# Side-chain replacements in a minibinder against a DUF982 protein

Target, a DUF982 domain-containing protein from Mesorhizobium: MDAAQFRLPVRIQSAPGEPISEVYSAEQALDLLLAWPHHQGRVYEAALKACFAATVDVEAAEKAQQAFRAFARLSGILSRDMMPALPGAFGFRPHLPG

Starting binder, 93 residues: SIEKLREIIERMSPDDKIVIGLYLFEENPKALKVFVILLYKMGMEEVYDELVDALAEAGGKGAKEKREIAVEYYKKAENVDEEKLEKIFKEVS

Predicted structure:
């Protein structure tokens, strides 16, 4: 029981067609955050703070997953299959997890 | 793990350490305890001093008690060996 596990992994993809990585824990998220070339912005700090807390307190894991997901989305590395389906392809067919 | 936490703390910038400490002070005092003990064990006295000063400026409900807890654990961290630290970590995780 070393680190808070995310209930749902955050799937990371640098661009469409690139390999997908899955981040299963706050410790993995912190590895990425600390290696990230830009340590600025409120979304980066929120992810850093929440993920650090989750490495010590498992009850913080859900907040950490959400904050890291927000960071990944803002940074353009959140896999498209983690995002709600958009009606841009015609029709209203939201993609449901599952 | 404590080993991973040490690695993470070592890689953080001094400014990030202060941001983390202020956040833990307000939102997760259990994790603050572990963080302050690790600052002592890793020889980061300048970061600790800056954090205590920042906590004194931050205020807020319960801020005095949390600063006193942080000061108490830093002072006593000399007597917290690896076995005790692991127990404290398991207690809060």
């Amino acid at each position: 029981m070393d680190a808070a596990q995310f209930r749902l992994p955050v799937r990371i993809q640098s661009a469409p067609g690139e390999p997908i990585s899955e981040v299963y824990s706050a410790e993995q998220a912190l590895d990425l955050l600390l290696a990230w070339p830009h340590h600025q912005g409120r979304v980066y700090e929120a992810a850093l703070k929440a993920c650090f807390a989750a490495t010590v307190d498992v009850e913080a894991a859900e907040k950490a997953q959400q904050a890291f997901r927000a960071f990944a989305r803002l940074s353009g590395i959140l896999s498209r299959d983690m995002m709600p389906a958009l009606p841009g392809a015609f029709g209203f067919r939201p993609h449901l997890p599952g | 793990s404590i080993e991973k936490l040490r690695e993470i703390i070592e890689r953080m910038s001094p400014d990030d350490k202060i941001v983390i400490g202020l956040y833990l002070f307000e939102e997760n005092p259990k994790a603050l305890k572990v963080f302050v003990i690790l600052l002592y064990k890793m020889g980061m006295e300048e970061v600790y001093d800056e954090l205590v000063d920042a906590l004194a400026e931050a205020g807020g409900k319960g801020a005095k008690e949390k600063r006193e807890i942080a000061v108490e654990y830093y002072k006593k961290a000399e007597n917290v060996d690896e076995e005790k630290l692991e127990k404290i970590f398991k207690e809060v995780s």

The site is largely helical. The binder covers a hydrophobic surface formed by target Leu30, Leu34, Leu48, Phe52 and Val56, bordered by the acidic Glu27, Asp31 and Asp57. Every structure and binding effect described here is a computational prediction, not a measurement.

Each design makes replacements in the template, meaning the best binder so far. Residues belong to the binder unless assigned to the target.

## Design 1: p.Phe89Met

Phe89, in helix 6, rests on target Val56. Does p.Phe89Met impair binding?

Result: No; predicted binding is left intact, and the template stays. Met89 only grazes target Thr55 and Val56. Val92 gains contact with target Asp57, while Lys30 loses its salt bridge there and Ser93 its backbone hydrogen bond to target Val56. The ring appears dispensable.

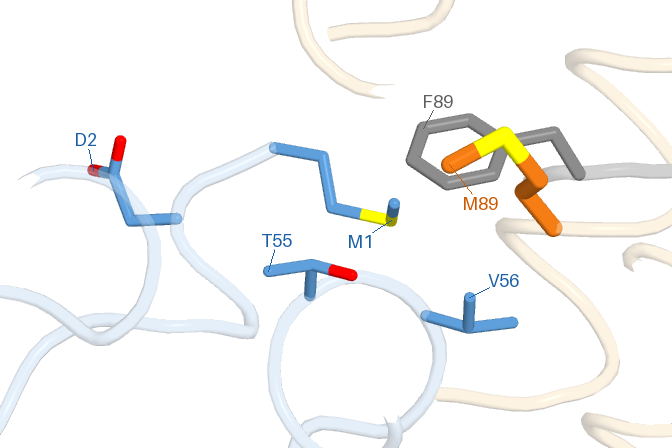
p.Phe89Met near target Thr55 and Val56, with the old side chain gray, the new one orange and target residues blue. These views use one predicted model apiece and draw its polar contacts as dashes; the text follows the consensus of the predictions, so the two can differ.

## Design 2: p.Ile8Phe

Ile8, in helix 1, touches target Leu30, Leu34 and Phe52. What would you expect from p.Ile8Phe?

Result: Expect stronger binding, probably; this becomes the template. Phe8 gives up target Phe52 but spans target Glu27, Leu30, Asp31 and Leu34, so the broad ring likely covers this helix better. Elsewhere, Tyr23 meets target Ala50, and binder Glu27 pairs with target Lys63.

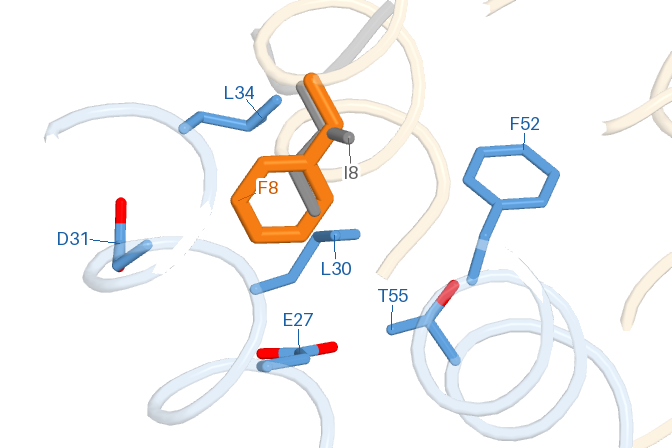
p.Ile8Phe beside target Glu27, Leu30, Asp31, Leu34 and Phe52.

## Design 3: p.Phe89Leu

Phe89 still lies against target Val56. Does p.Phe89Leu leave binding better or worse than the template's?

Result: Neither; predicted binding looks about equal, and the template stays. Leu89 keeps that contact, and Val92 reaches target Asp57. A smaller hydrophobic side chain seems sufficient.

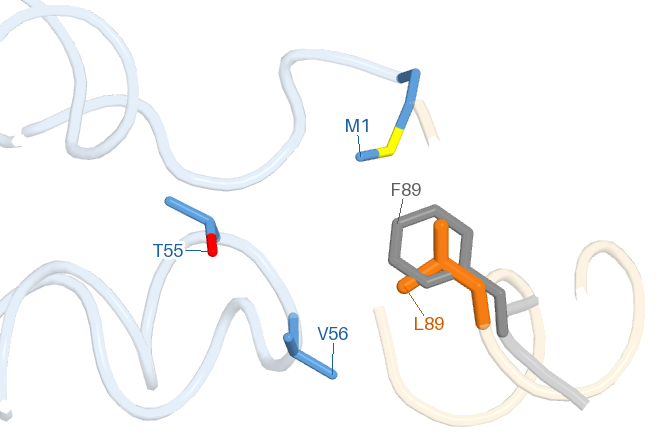
p.Phe89Leu near target Thr55 and Val56.

## Design 4: p.Lys4Tyr + p.Arg11Lys

In helix 1, Lys4 and Arg11 both form salt bridges with target Asp31. Lys4 also touches target Glu27; Arg11 hydrogen-bonds to the backbone of target Asp31 and leans on target Leu34. What is the expected outcome of p.Lys4Tyr + p.Arg11Lys?

Result: Probably diminished binding, so the template stays. Tyr4 and Lys11 still touch target Glu27 and Leu34 respectively, but their polar links to target Asp31 disappear. That loss is a plausible cause, though neither replacement can be blamed alone.

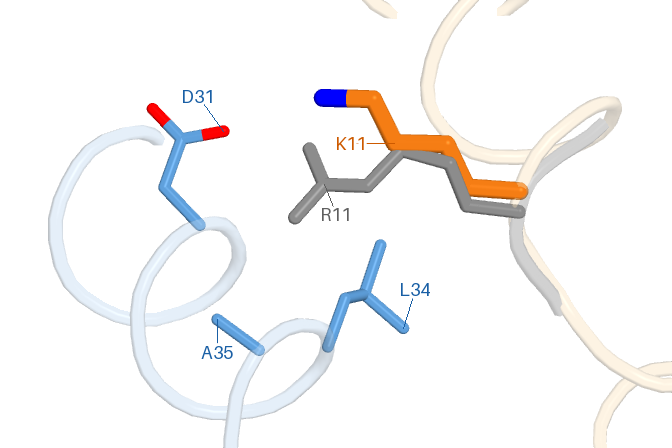
p.Arg11Lys beside target Asp31, Leu34 and Ala35.

## Design 5: p.Leu5Phe + p.Leu24Tyr

Leu5, in helix 1, contacts target Phe52, Thr55 and Val56. Leu24, in helix 2, contacts target Phe52 and Ala53. What is the net effect of p.Leu5Phe + p.Leu24Tyr?

Result: A large predicted loss in binding; the template stays. The binder cannot be placed reliably, so new contacts are unknown. One or both rings may crowd the space around target Phe52.

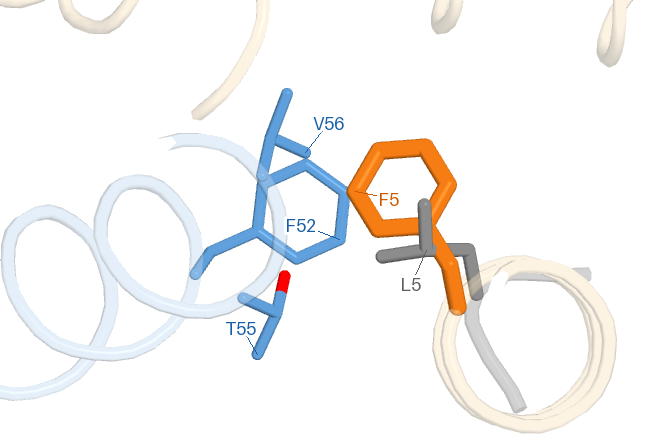
p.Leu5Phe near target Phe52, Thr55 and Val56.

## Design 6: p.Arg11Lys + p.Ser93Leu

Arg11 holds target Asp31 and Leu34, while the terminal Ser93 merely brushes target Val56, Asp57 and Val58. Does p.Arg11Lys + p.Ser93Leu impair binding?

Result: Yes, predicted binding is impaired, and the template stays. Lys11 keeps the salt bridge and the leucine contact but lacks the backbone hydrogen bond. Leu93 meets target Ala3 and Val56, while Val34 loses target Val56 and Tyr23 loses target Ala50. Lysine's single amino group may be a poor substitute for arginine's branched tip, although Leu93 could contribute.

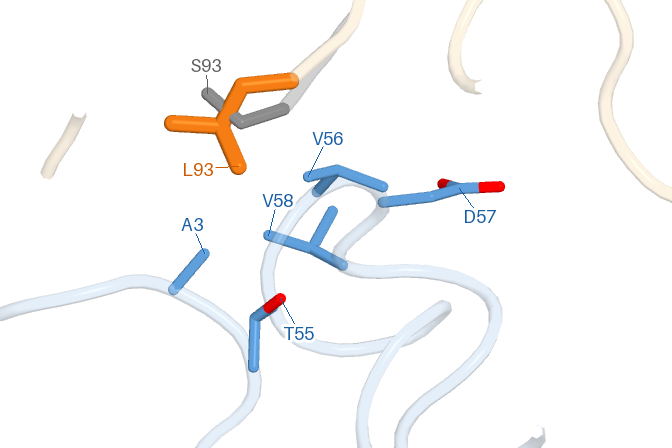
p.Ser93Leu near target Ala3, Val56, Asp57 and Val58.

## Design 7: p.Asp16Glu + p.Ser93Gln

Asp16, in helix 2, touches target Leu48, and Ser93 skims the target around Val56. What would you expect from p.Asp16Glu + p.Ser93Gln?

Result: Expect stronger binding, probably; both replacements enter the template. Glu16 keeps target Leu48 and now touches and hydrogen-bonds to target His39 in a loop. Gln93 makes only glancing contacts. The extra reach at position 16 is an attractive explanation, but the pair's effects are not separated.

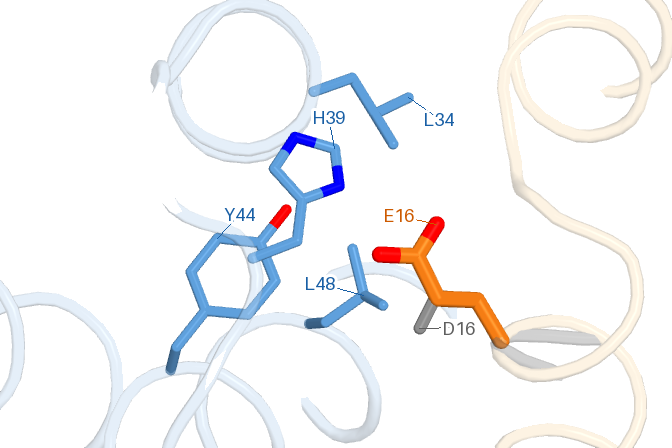
p.Asp16Glu beside target His39, Tyr44 and Leu48.

## Design 8: p.Asn28Ser

Asn28, in a loop, touches and hydrogen-bonds to target Asp57. Does p.Asn28Ser leave binding better or worse?

Result: Neither; computed binding looks about equal, and the template stays. Ser28 preserves both interactions, suggesting that a hydroxyl can stand in for the amide. Met12 and Tyr23 pick up target Leu34 and Ala53 respectively, while Lys4 leaves target Glu27.

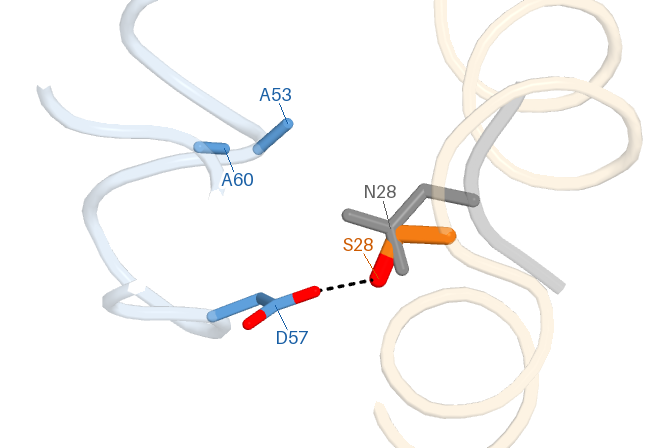
p.Asn28Ser near target Ala53, Asp57 and Ala60.

## Design 9: p.Glu16Gln

Glu16 lies against target His39 and Leu48, hydrogen-bonding to the histidine. What is the expected outcome of p.Glu16Gln?

Result: Probably unchanged binding; the template stays. Gln16 packs less against target His39 but retains the hydrogen bond and the leucine contact. Length and polarity seem to matter more than charge.

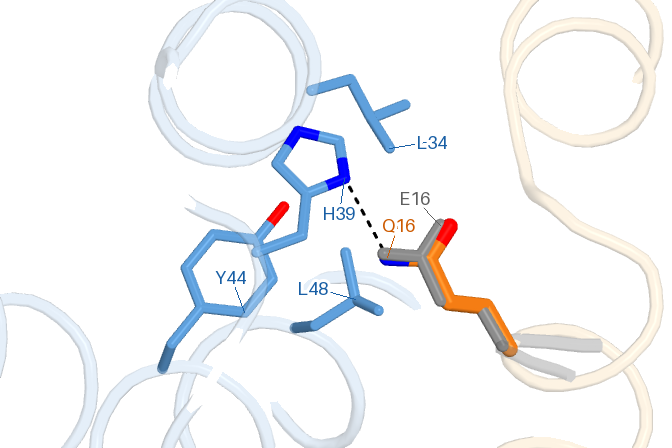
p.Glu16Gln beside target His39 and Leu48.

## Design 10: p.Arg11Phe

Arg11 binds both the side chain and backbone of target Asp31 and covers target Leu34. What is the net effect of p.Arg11Phe?

Result: A predicted net loss in binding; the template stays. Phe11 hardly reaches target Leu34 and can supply neither polar interaction. This lone replacement shows that arginine matters, probably through its grip on target Asp31.

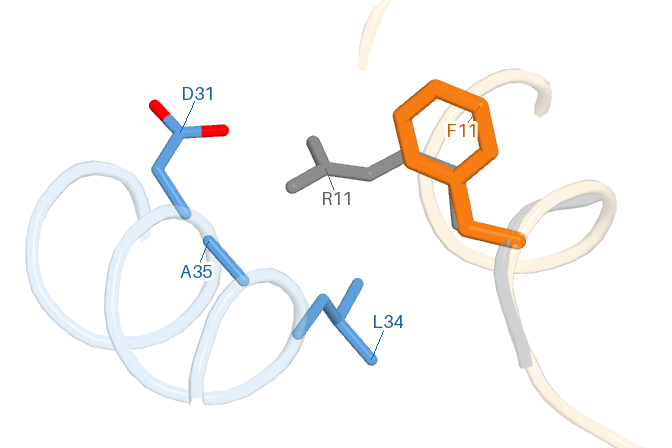
p.Arg11Phe beside target Asp31 and Leu34.

## Design 11: p.Phe8Gly

Phe8 lies across target Glu27, Leu30, Asp31 and Leu34. Does p.Phe8Gly impair binding?

Result: Yes, modelled binding is impaired, and the template stays. Only a faint contact with target Leu34 survives. Glycine likely leaves the patch uncovered and may also loosen helix 1.

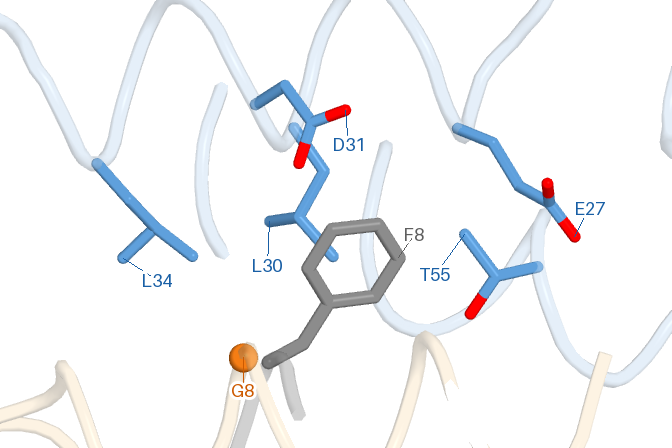
p.Phe8Gly near target Glu27, Leu30, Asp31 and Leu34.

## Design 12: p.Glu27Tyr

Binder Glu27, in helix 2, forms a salt bridge with target Lys63. What would you expect from p.Glu27Tyr?

Result: Expect roughly unchanged binding; the template stays. Tyr27 finds no lasting partner on the target. The bridge apparently adds little, as is common for charge pairs at an interface's edge.

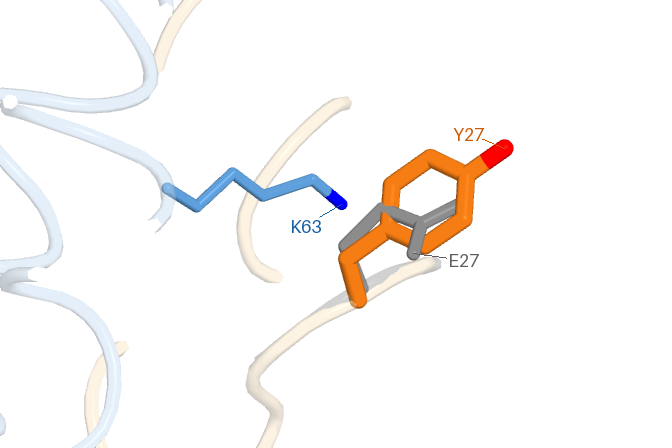
p.Glu27Tyr near target Lys63.

## Design 13: p.Phe89Leu

Phe89 contacts target Val56 in a template that now includes Glu16 and Gln93. Does p.Phe89Leu leave binding better or worse in this setting?

Result: Neither; predicted binding again looks about equal, and the template stays. Leu89 maintains the contact, reinforcing the idea that an aromatic ring is unnecessary here.

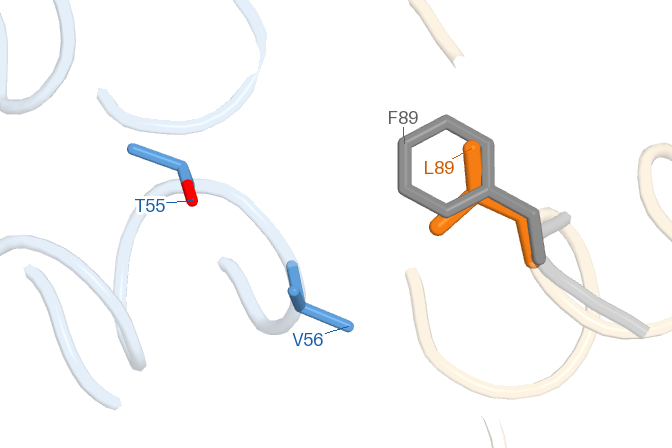
p.Phe89Leu beside target Thr55 and Val56.

## Design 14: p.Arg11Tyr + p.Leu24His

Arg11 engages target Asp31 and Leu34, and Leu24 sits on target Phe52 and Ala53. What is the expected outcome of p.Arg11Tyr + p.Leu24His?

Result: Probably greatly diminished binding; the template stays. No dependable bound arrangement emerges. Tyrosine removes the positive charge facing target Asp31, and histidine brings a polar ring to a hydrophobic spot. Either or both could be responsible.

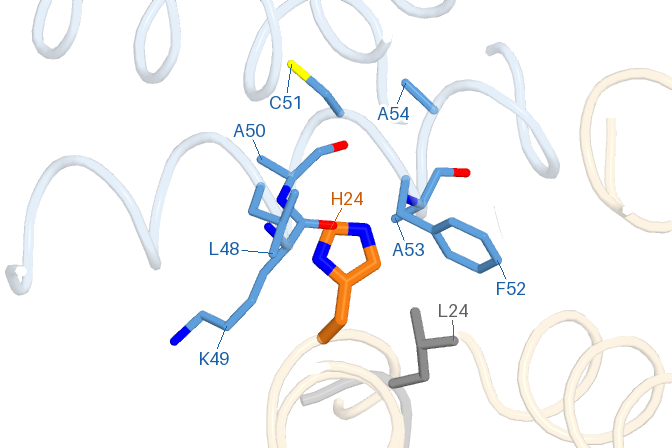
p.Leu24His near target Lys49, Phe52 and Ala53, with the variant laid onto the template's pose.

## Design 15: p.Ile20Asp

Ile20, in helix 2, nestles against target Leu48, Lys49 and Phe52. What is the net effect of p.Ile20Asp?

Result: A large computed loss in binding; the template stays. The binder's position becomes uncertain. Despite the nearby target lysine, aspartate probably sacrifices hydrophobic packing and puts a charge where water cannot easily reach it.

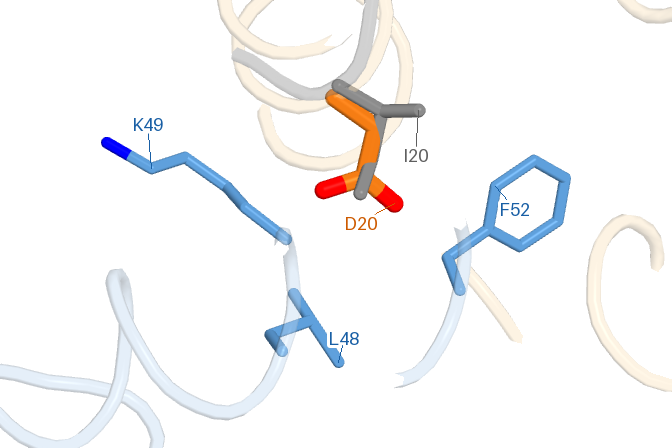
p.Ile20Asp near target Leu48, Lys49 and Phe52, with the variant superimposed on the template's pose.

## Design 16: p.Phe8Arg + p.Tyr23Phe

Phe8 covers target Glu27, Leu30, Asp31 and Leu34, while Tyr23, in helix 2, rests on target Lys49. Does p.Phe8Arg + p.Tyr23Phe impair binding?

Result: No; predicted binding is about the same, and the template stays. Arg8 retains both target leucines and forms salt bridges with target Glu27 and Asp31, but Ser1 and Lys4 lose their links to those acids. Phe23 touches target Lys49 and Ala50, and Met12 gains target Leu34. Gains and losses may cancel, though neither replacement is tested alone.

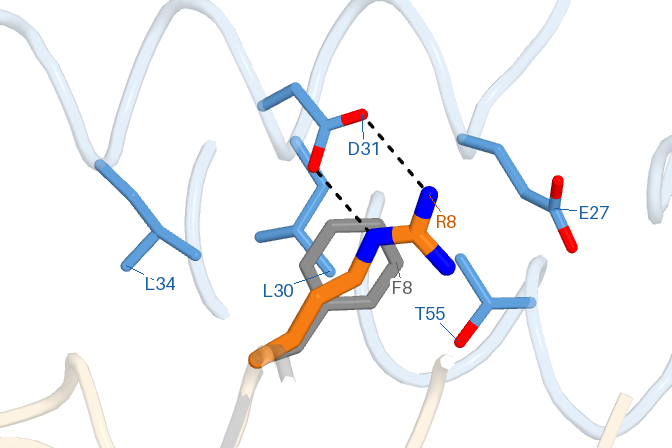
p.Phe8Arg beside target Glu27, Leu30, Asp31 and Leu34.

## The best design

Design 7, carrying p.Ile8Phe + p.Asp16Glu + p.Ser93Gln, is the best overall. It is predicted to bind far better than the starting binder, with a confidently modelled interface.

Final sequence: SIEKLREFIERMSPDEKIVIGLYLFEENPKALKVFVILLYKMGMEEVYDELVDALAEAGGKGAKEKREIAVEYYKKAENVDEEKLEKIFKEVQ

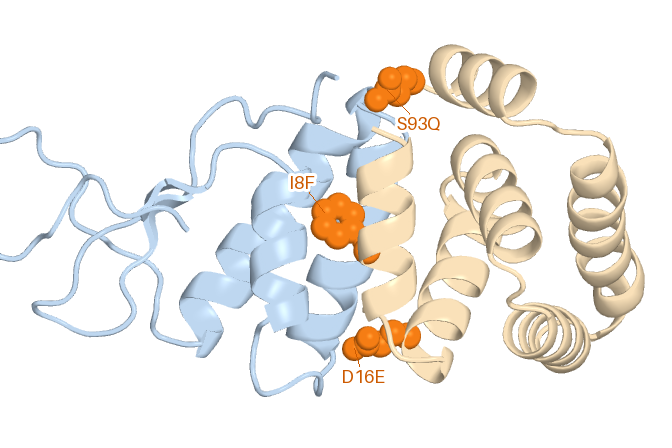
The final complex, with the target pale blue, the binder pale orange and side chains that differ from the start as orange spheres.

## What this target wants

The predictions favor a hydrophobic core around target Phe52, supplied by Leu5, Ile9, Met12, Ile20, Leu24 and Phe35. Charge at position 20 is strongly disfavored. Rings at 5 and 24 also look risky, although they appear only in paired replacements.

Along the target helix from Glu27 to Leu34, the predictions favor a large side chain at position 8: phenylalanine, or possibly arginine, but not glycine. They also favor keeping Arg11 on target Asp31, since every design replacing it fares worse.

At the edges, glutamate or glutamine at 16 reaches target His39, and asparagine or serine at 28 serves target Asp57. Position 89 accepts several hydrophobic side chains near target Val56, and the salt bridge to target Lys63 appears optional.